# Designing an antibody against Listeria Lmo2424

The target was the Listeria protein Lmo2424, or possibly one domain of it: MRTAQKKGEDFVVFFFTPMCGSCQIASRLVDVVIEADGIQTEVAKVNLNYVPDIAQSLEITSVPALVKFKNGQPADLSYQLHDATAIFEFLYSE

The starting binder was an antibody Fv: VH: EVQLVQSGPELKKPGASVKVSCKASGYTFTDDDINWVRQAPGQGLEWMGWIIPYDGETTYADDFKGRFVFSLDTSVSTAYLQISSLKAEDTAVYYCERTGVEQNWGQGTLVTVSS VL: DIQVTQSPSSLSASVGDRVTITCITSTDIEIELNWYQQKPGKVPKLLISGASTLQPGVPSRFSGSGSGTDFTLTISSLQPEDVATYYCLQALGGLRTFGQGTKVEIK

In silico complex, binder last:
């Protein structure tokens, strides 16, 4: 994650914690969306407990969260991860 | 500001039932799990389990499988703990707790079970 | 079930003393351990998450360390307002287990 930010890459991160039951459901929905579409969008799954500085800098207030990075910078944030259509639209929008 | 406000204290006889409410405000209720934690007088904290407001999925710790039931009314952003067939050892403070990036605790509800 | 053994169950120390509380888990929980403070008559307060992350507003004299199975909460210089019971919580895998608590008192 931090290396990809420094290189100015485009990527998506799914933020979770092990304490979060909703995160387990959302994680499976993300996987379903990625597999069903066949697109090679890379979504990294990151446990916030290992990156507390990033949680603070991104102002993440809840998990699960999806954050889209463009040119190594946060570009979009979604907490609407209970609906596969919403996840698909977030992953594949401009 | 996030708040979890619980129902008031209860005095019950053995064999009765009780339903404790936990009303949430200051966040989107379906975004975060609600945990229930018990503390008997003078004793430590016990995690009872959690409920996921998105779909109502529940998990109970082993000691709380049976007489303890978690439920929701999302229309009023409220979680419930119901305890059936109350026993004297159920006397405790019951907390609801929201687990997110920041954690929030209800003020606790004392349930007293006495003959 | 992951078992959590917290020690000591109580301690008494002087103002300014270094205080150390430990939690040992039956299995490797990586860093998924939290520390809570509960003052008499109050709700628990999260001090430390993820073994070592100090929560906003918590005095810097509190610190957490450890990973795997052995975890420590340290108060570098005990203050009168730190009189409380402290609990660890393991939180790996969706099940959670509190330690039995450590009651901290001033001599």
């Amino acid at each position: 994650m931090r290396t990809a930010q420094k290189k100015g890459e485009d990527f998506v991160v799914f933020f979770f914690t092990p304490m979060c039951g909703s995160c387990q459901i959302a994680s499976r929905l993300v996987d379903v969306v990625i597999e069903a579409d066949g697109i090679q969008t890379e979504v990294a799954k990151v446990n916030l407990n290992y990156v507390p500085d990033i949680a603070q800098s991104l102002e993440i207030t809840s998990v699960p969260a999806l954050v889209k990075f463009k040119n190594g910078q946060p570009a979009d944030l979604s907490y609407q991860l209970h609906d596969a259509t919403a996840i698909f639209e977030f992953l594949y929008s401009e | 500001e996030v708040q979890l406000v619980q129902s008031g204290p209860e005095l019950k006889k053995p064999g009765a039932s009780v339903k404790v409410s936990c009303k949430a405000s200051g966040y989107t209720f379906t975004d975060d799990d609600i945990n229930w934690v018990r503390q008997a007088p003078g004793q430590g904290l016990e995690w009872m389990g959690w409920i996921i407001p998105y779909d109502g999925e529940t998990t109970y710790a082993d000691d709380f499988k049976g007489r303890f039931v978690f439920s929701l009314d999302t229309s009023v952003s409220t979680a419930y703990l119901q305890i059936s067939s109350l026993k004297a050892e159920d006397t405790a403070v019951y907390y609801c707790e929201r687990t997110g990036v920041e954690q929030n605790w209800g003020q606790g509800t004392l349930v007293t079970v006495s003959s | 079930d992951i078992q959590v053994t917290q020690s000591p169950s109580s301690l008494s120390a002087s103002v300014g003393d270094r205080v150390t509380i430990t939690c040992i888990t039956s299995t490797d929980i990586e860093i998924e351990l939290n520390w809570y403070q509960q003052k008499p008559g109050k709700v628990p307060k999260l001090l430390i998450s993820g073994a070592s992350t100090l929560q906003p507003g918590v005095p810097s004299r509190f610190s957490g360390s450890g990973s795997g199975t052995d975890f420590t909460l340290t108060i570098s210089s005990l203050q009168p307002e730190d009189v409380a019971t402290y609990y660890c919580l393991q939180a790996l895998g969706g099940l959670r287990t509190f330690g039995q608590g450590t009651k901290v008192e001033i001599k």

The site centered on the target's P18–M19–C20 loop and the helix beginning at G21. The starting heavy chain also reached target T61–V63 and H82, while the light chain met target N47, N49 and Y50. Residues are numbered sequentially along each chain, not by an antibody convention.

Nothing was tested at the bench: all structures and effects on binding are a model's predictions. Each mutant was built on and compared with the template, the best design up to that point.

## 1. Light-chain T53P

Light-chain T53P was computed to be unfavorable. The threonine had rested against target P52. Proline removes a hydroxyl and restricts the backbone, but the mutant could not be placed reliably on the target, so the cause remained uncertain.

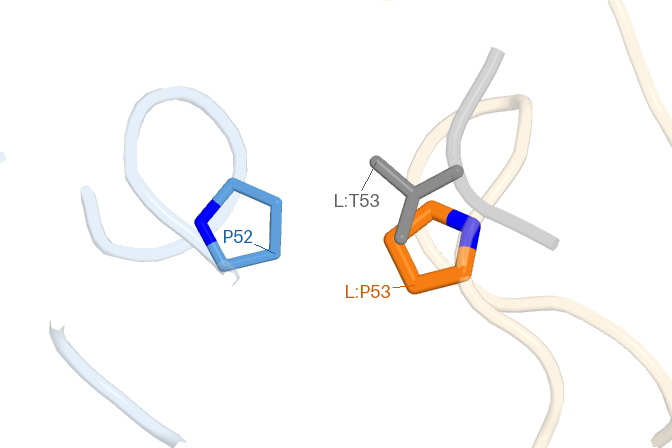
Light-chain T53P near target P52, with the old side chain gray, the new one orange and the target blue. Throughout, dashed lines are the polar contacts of just the one model drawn; the text goes by what most predictions agree on, which may be fewer bonds.

## 2. Heavy-chain D33N and light-chain G50A

Together, heavy-chain D33N and light-chain G50A were computed to be unfavorable. D33 had hydrogen-bonded to target S22 and the G21–S22 backbone, where a negative charge suits the start of a helix. G50 had only grazed target N49. Losing the charge may have mattered, but no dependable pose emerged and the substitutions were not separated.

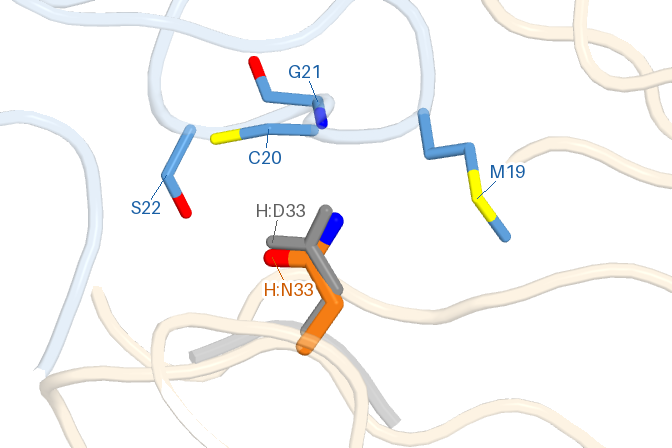
Heavy-chain D33N, overlaid on the earlier pose, beside target M19–S22.

## 3. Light-chain G94N

Light-chain G94N made essentially no computed difference. The glycine in CDR-L3 had brushed target P18 and Q24. Asparagine hydrogen-bonded to Q24, and light-chain R96 gained a bond to the P18 backbone. Such bonds may do little more than replace those made with water.

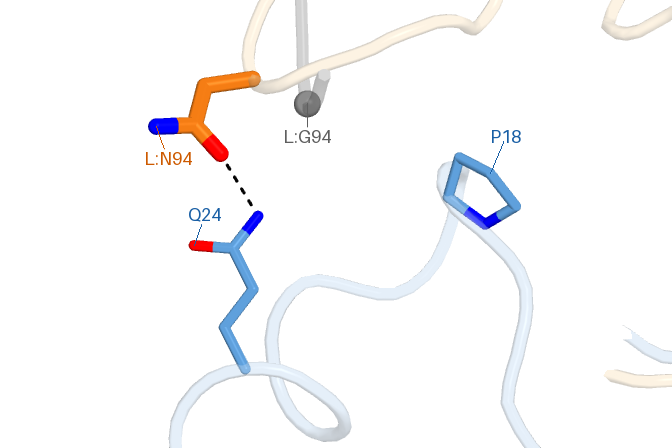
Light-chain G94N with target P18 and Q24.

## 4. Heavy-chain D32H and V101L

The heavy-chain pair D32H and V101L was computed to be favorable and became the template. Histidine kept the aspartate's hydrogen bond to target S62. In CDR-H3, valine had lain against target T61, S62 and V63, whereas leucine traded V63 for L48 and I60. Reaching these nonpolar residues plausibly helped, although either substitution could have supplied the gain.

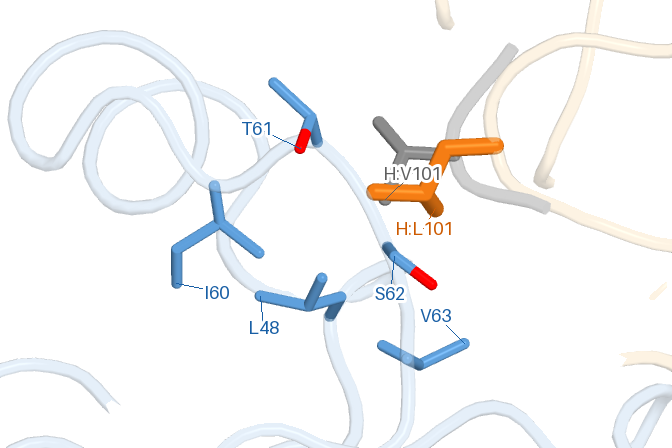
Heavy-chain V101L with target L48 and I60–V63.

## 5. Heavy-chain L101V and light-chain R96Y

Combining heavy-chain L101V with light-chain R96Y was computed to be strongly unfavorable. Valine still reached target L48, I60 and T61, but not S62. Tyrosine preserved the arginine's packing and backbone hydrogen bond at target M19, while adding contacts with P18 and Q24. However, the pose shifted, parting heavy-chain I52 from target I25, heavy-chain T99 from M19, and light-chain E30 from Y50. The rearrangement may have cost more than the new contacts returned.

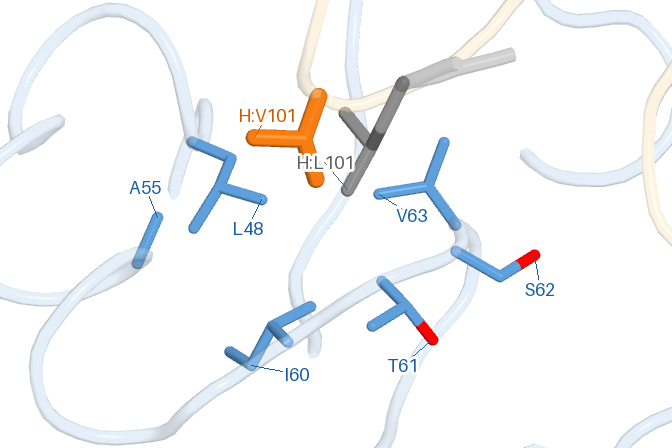
Heavy-chain L101V with target L48, A55 and I60–V63.

## 6. Heavy-chain W50I and Y54H

Heavy-chain W50I with Y54H was computed to be roughly neutral. The tryptophan had covered target G21, while isoleucine found no lasting partner. Histidine retained the tyrosine's packing and backbone hydrogen bond at target H82 and also touched I25. These CDR-H2 substitutions may have been individually harmless or may have offset each other.

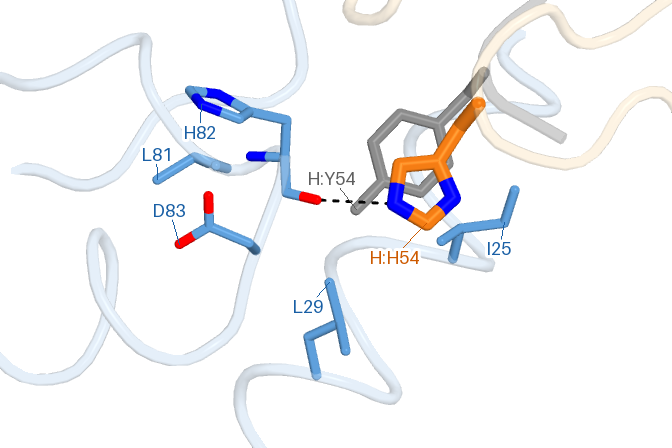
Heavy-chain Y54H with target I25, L29 and L81–D83.

## 7. Heavy-chain G100D

Heavy-chain G100D was computed to be favorable, and it was carried forward. The glycine had made no persistent target contact. Aspartate settled against target S62, hydrogen-bonding to it and to the V63 backbone. Heavy-chain L101 also reached V63, and the heavy-chain D31 backbone bonded to target S22. A short carboxylate probably suited the hydroxyl and backbone amide that this target loop offers.

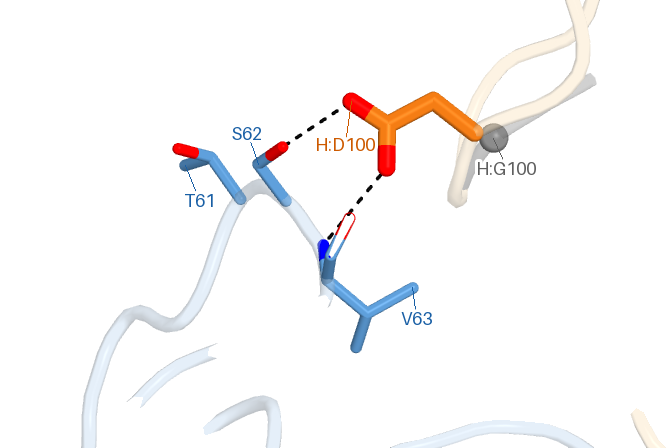
Heavy-chain G100D with target T61, S62 and V63.

## 8. Heavy-chain I52F and light-chain R96N

Pairing heavy-chain I52F with light-chain R96N was computed to be unfavorable. Isoleucine had touched target G21 and I25; phenylalanine met S22 and I25, and heavy-chain Y54 lost its contact with I25. The short asparagine hardly reached target M19 and gave up the arginine's backbone hydrogen bond. Light-chain L89 came against M19, apparently without making up the loss.

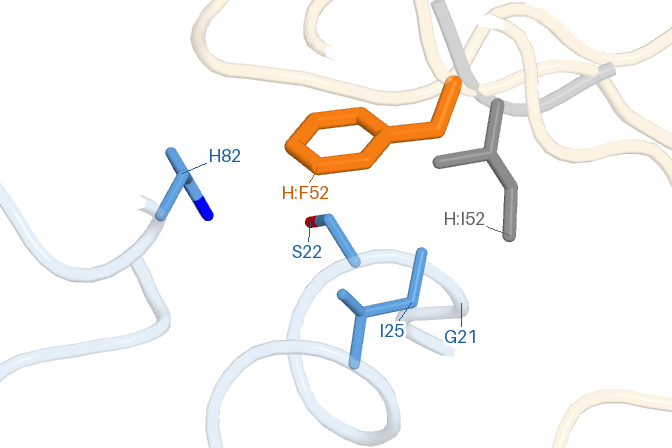
Heavy-chain I52F with target G21, S22, I25 and H82.

## 9. Light-chain R96N

On its own, light-chain R96N was computed to be strongly unfavorable. Arginine had offered target M19 both a long chain to lie against and a donor for its backbone. Without it, no trustworthy pose was found, suggesting that this template depended on that reach.

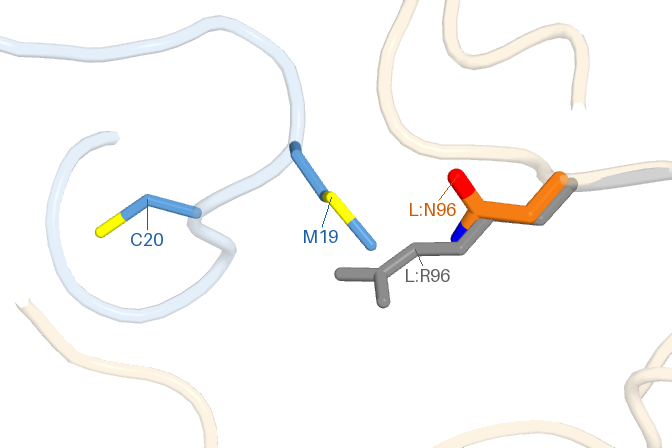
Light-chain R96N, superimposed on the earlier pose, near target M19 and C20.

## 10. Light-chain Q55R

The computed effect of light-chain Q55R was negligible. Neither glutamine nor arginine at this CDR-L2 position stayed in contact with the target, so the added charge presumably had nothing to act on.

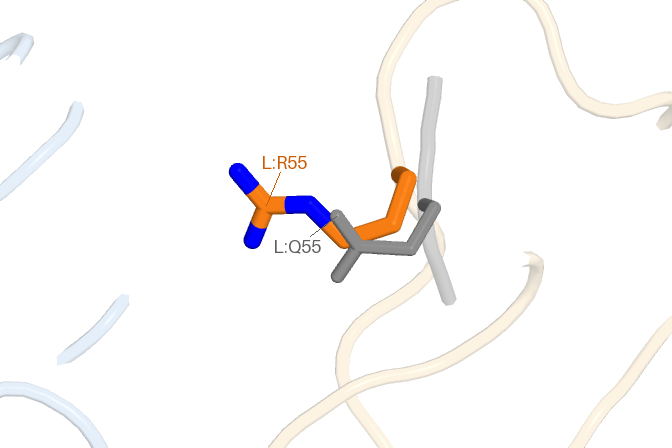
Light-chain Q55R, with no target residue near enough to draw.

## 11. Heavy-chain I52F

Heavy-chain I52F alone was computed to be about neutral. The ring again exchanged target G21 for S22 while keeping I25. Heavy-chain E57 replaced Y54 against I25, and a backbone bond from light-chain G94 to target P18 appeared as the one from heavy-chain D31 to S22 disappeared. This apparently even trade pointed to R96N as the liability in mutant 8.

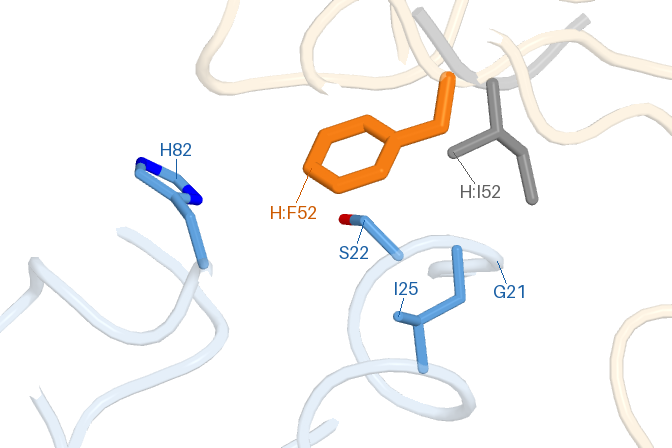
Heavy-chain I52F beside target G21, S22, I25 and H82.

## 12. Light-chain T53P and R96N

The light-chain substitutions T53P and R96N were computed to be strongly unfavorable together. Threonine had only skimmed target P52 in this template, while proline nestled against N49 and Y50. Asparagine again lost the arginine's hold on target M19, and heavy-chain L101 slipped off target V63. The proline's new packing was seemingly too little to compensate.

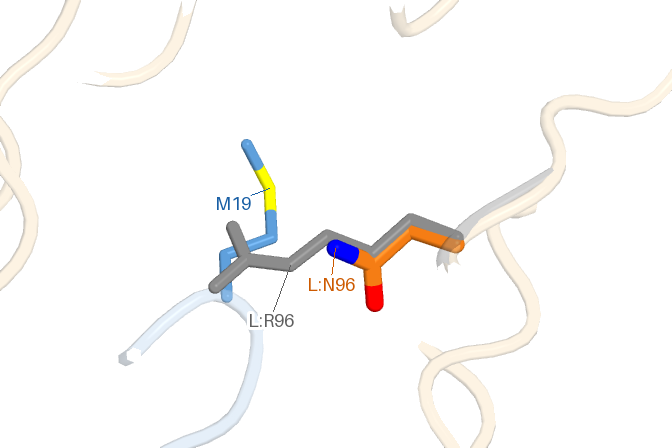
Light-chain R96N near target M19, with the old binder laid onto the new pose.

## 13. Light-chain R96L

Light-chain R96L was computed to be strongly unfavorable. Leucine still lay against target M19, joined by light-chain L89, but its side chain could not hydrogen-bond to the backbone. The bond from heavy-chain D31 to target S22 also vanished. Nonpolar contact alone thus seemed unable to replace arginine in this pose.

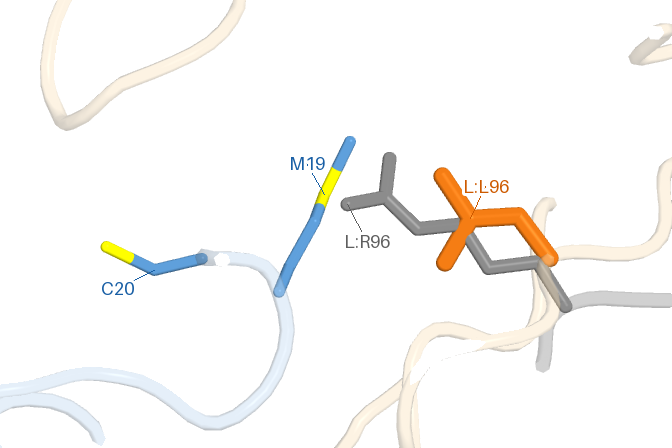
Light-chain R96L with target M19 and C20.

## 14. Heavy-chain L101A and light-chain G93A

For heavy-chain L101A with light-chain G93A, the computed result was strongly unfavorable. Leucine had spanned target L48 and I60–V63, but alanine touched only S62, and neighboring D100 lost its hydrogen bonds to S62 and V63. Light-chain residue 93 stayed at the fringe of target P18. Shortening the leucine was the likelier cause, though it was not tested alone.

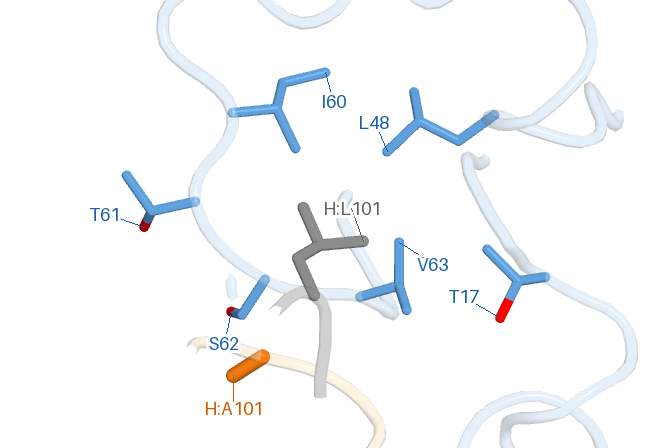
Heavy-chain L101A with target T17, L48 and I60–V63.

## 15. Heavy-chain Y54Q and light-chain A91I

Heavy-chain Y54Q plus light-chain A91I was computed to be unfavorable. Glutamine kept the contact with target I25 but lost both the packing and the backbone hydrogen bond at H82. Isoleucine, like alanine, touched target M19. Since histidine had preserved the H82 contacts in mutant 6, a ring may suit position 54, although crowding by the isoleucine could not be excluded.

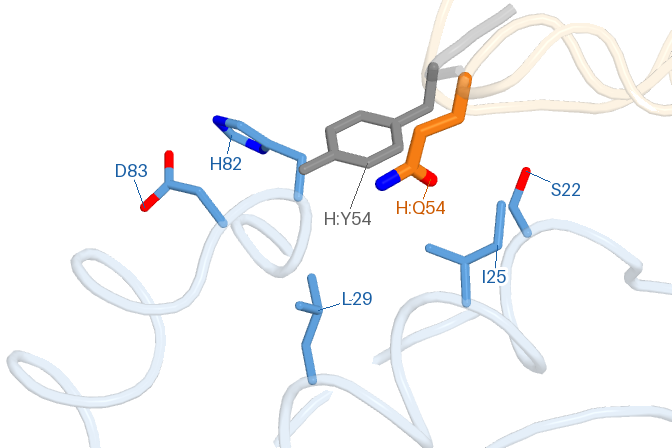
Heavy-chain Y54Q with target S22, I25, L29, H82 and D83.

## 16. Light-chain I31N

Light-chain I31N was computed to be unfavorable. In CDR-L1, isoleucine had leaned on target N49 and Y50. Asparagine still touched Y50 but replaced the N49 packing with a hydrogen bond to its backbone. That bond probably did not repay the loss of nonpolar surface beside the tyrosine ring.

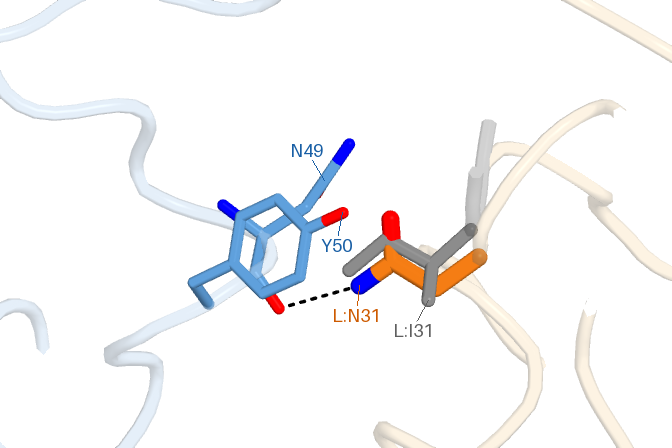
Light-chain I31N with target N49 and Y50.

## 17. Heavy-chain I52F and light-chain T53P, Q55R and R96N

Heavy-chain I52F combined with light-chain T53P, Q55R and R96N was computed to be favorable and became the template. The pose shifted. Phenylalanine now reached target H82 as well as S22 and I25, proline lay against target N49 and Y50, and the previously idle position 55 hydrogen-bonded to N49. Asparagine remained at the edge of target M19, which heavy-chain N35 now touched. Heavy-chain W50 and E57 met target I25, while heavy-chain D31 and D33 each lost a bond to S22.

None of these substitutions had helped alone. Together they seem to have supported a pose that no longer needed R96, so the credit belongs to the set.

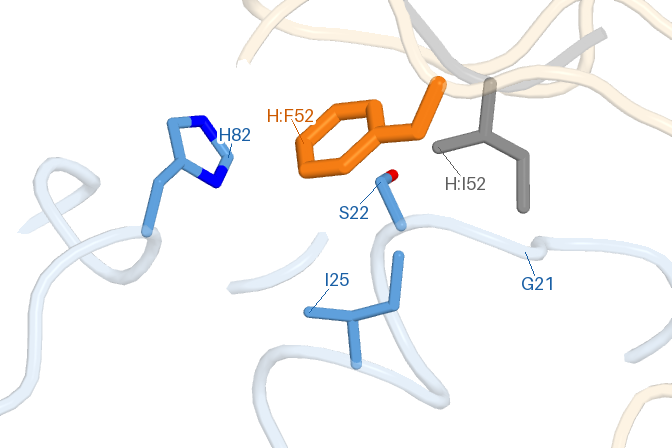
Heavy-chain I52F among target G21, S22, I25 and H82.

## What the target wants from a binder

Mutant 17 was the best design overall, computed to be far more favorable than the start, with a confidently predicted interface. It carried heavy-chain D32H, I52F, G100D and V101L, and light-chain T53P, Q55R and R96N.

Final sequence: VH: EVQLVQSGPELKKPGASVKVSCKASGYTFTDHDINWVRQAPGQGLEWMGWIFPYDGETTYADDFKGRFVFSLDTSVSTAYLQISSLKAEDTAVYYCERTDLEQNWGQGTLVTVSS VL: DIQVTQSPSSLSASVGDRVTITCITSTDIEIELNWYQQKPGKVPKLLISGASPLRPGVPSRFSGSGSGTDFTLTISSLQPEDVATYYCLQALGGLNTFGQGTKVEIK

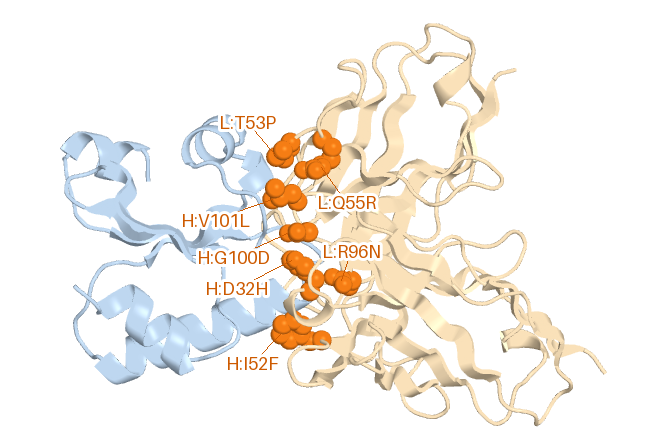
The final complex, with the target pale blue, the binder pale orange and side chains that differ from the start as orange spheres.

At the target's T61–V63 loop, the predictions favor a short hydrogen-bond acceptor at heavy-chain 100 beside a leucine-sized nonpolar residue at 101. Along target G21–I25 and H82, the best design kept aspartate at heavy-chain 33 and aromatic rings at 50, 52 and 54, with E57 forming a salt bridge to target R28. Beside target Y50, the predictions prefer a nonpolar residue at light-chain 31.

Target M19 appears to need enclosing, and the right residues depend on the pose. The earlier pose favored arginine at light-chain 96. The final one surrounded M19 with heavy-chain N35, E97 and T99 and light-chain L89, while light-chain P53 and R55 held target N49.

The predictions argue against replacing light-chain R96 or T53 in isolation, or trading the nonpolar packing of light-chain I31 for a hydrogen bond. More tentatively, because the evidence came from paired substitutions, they discourage shrinking heavy-chain 101, neutralizing heavy-chain D33 or removing the ring at heavy-chain 54.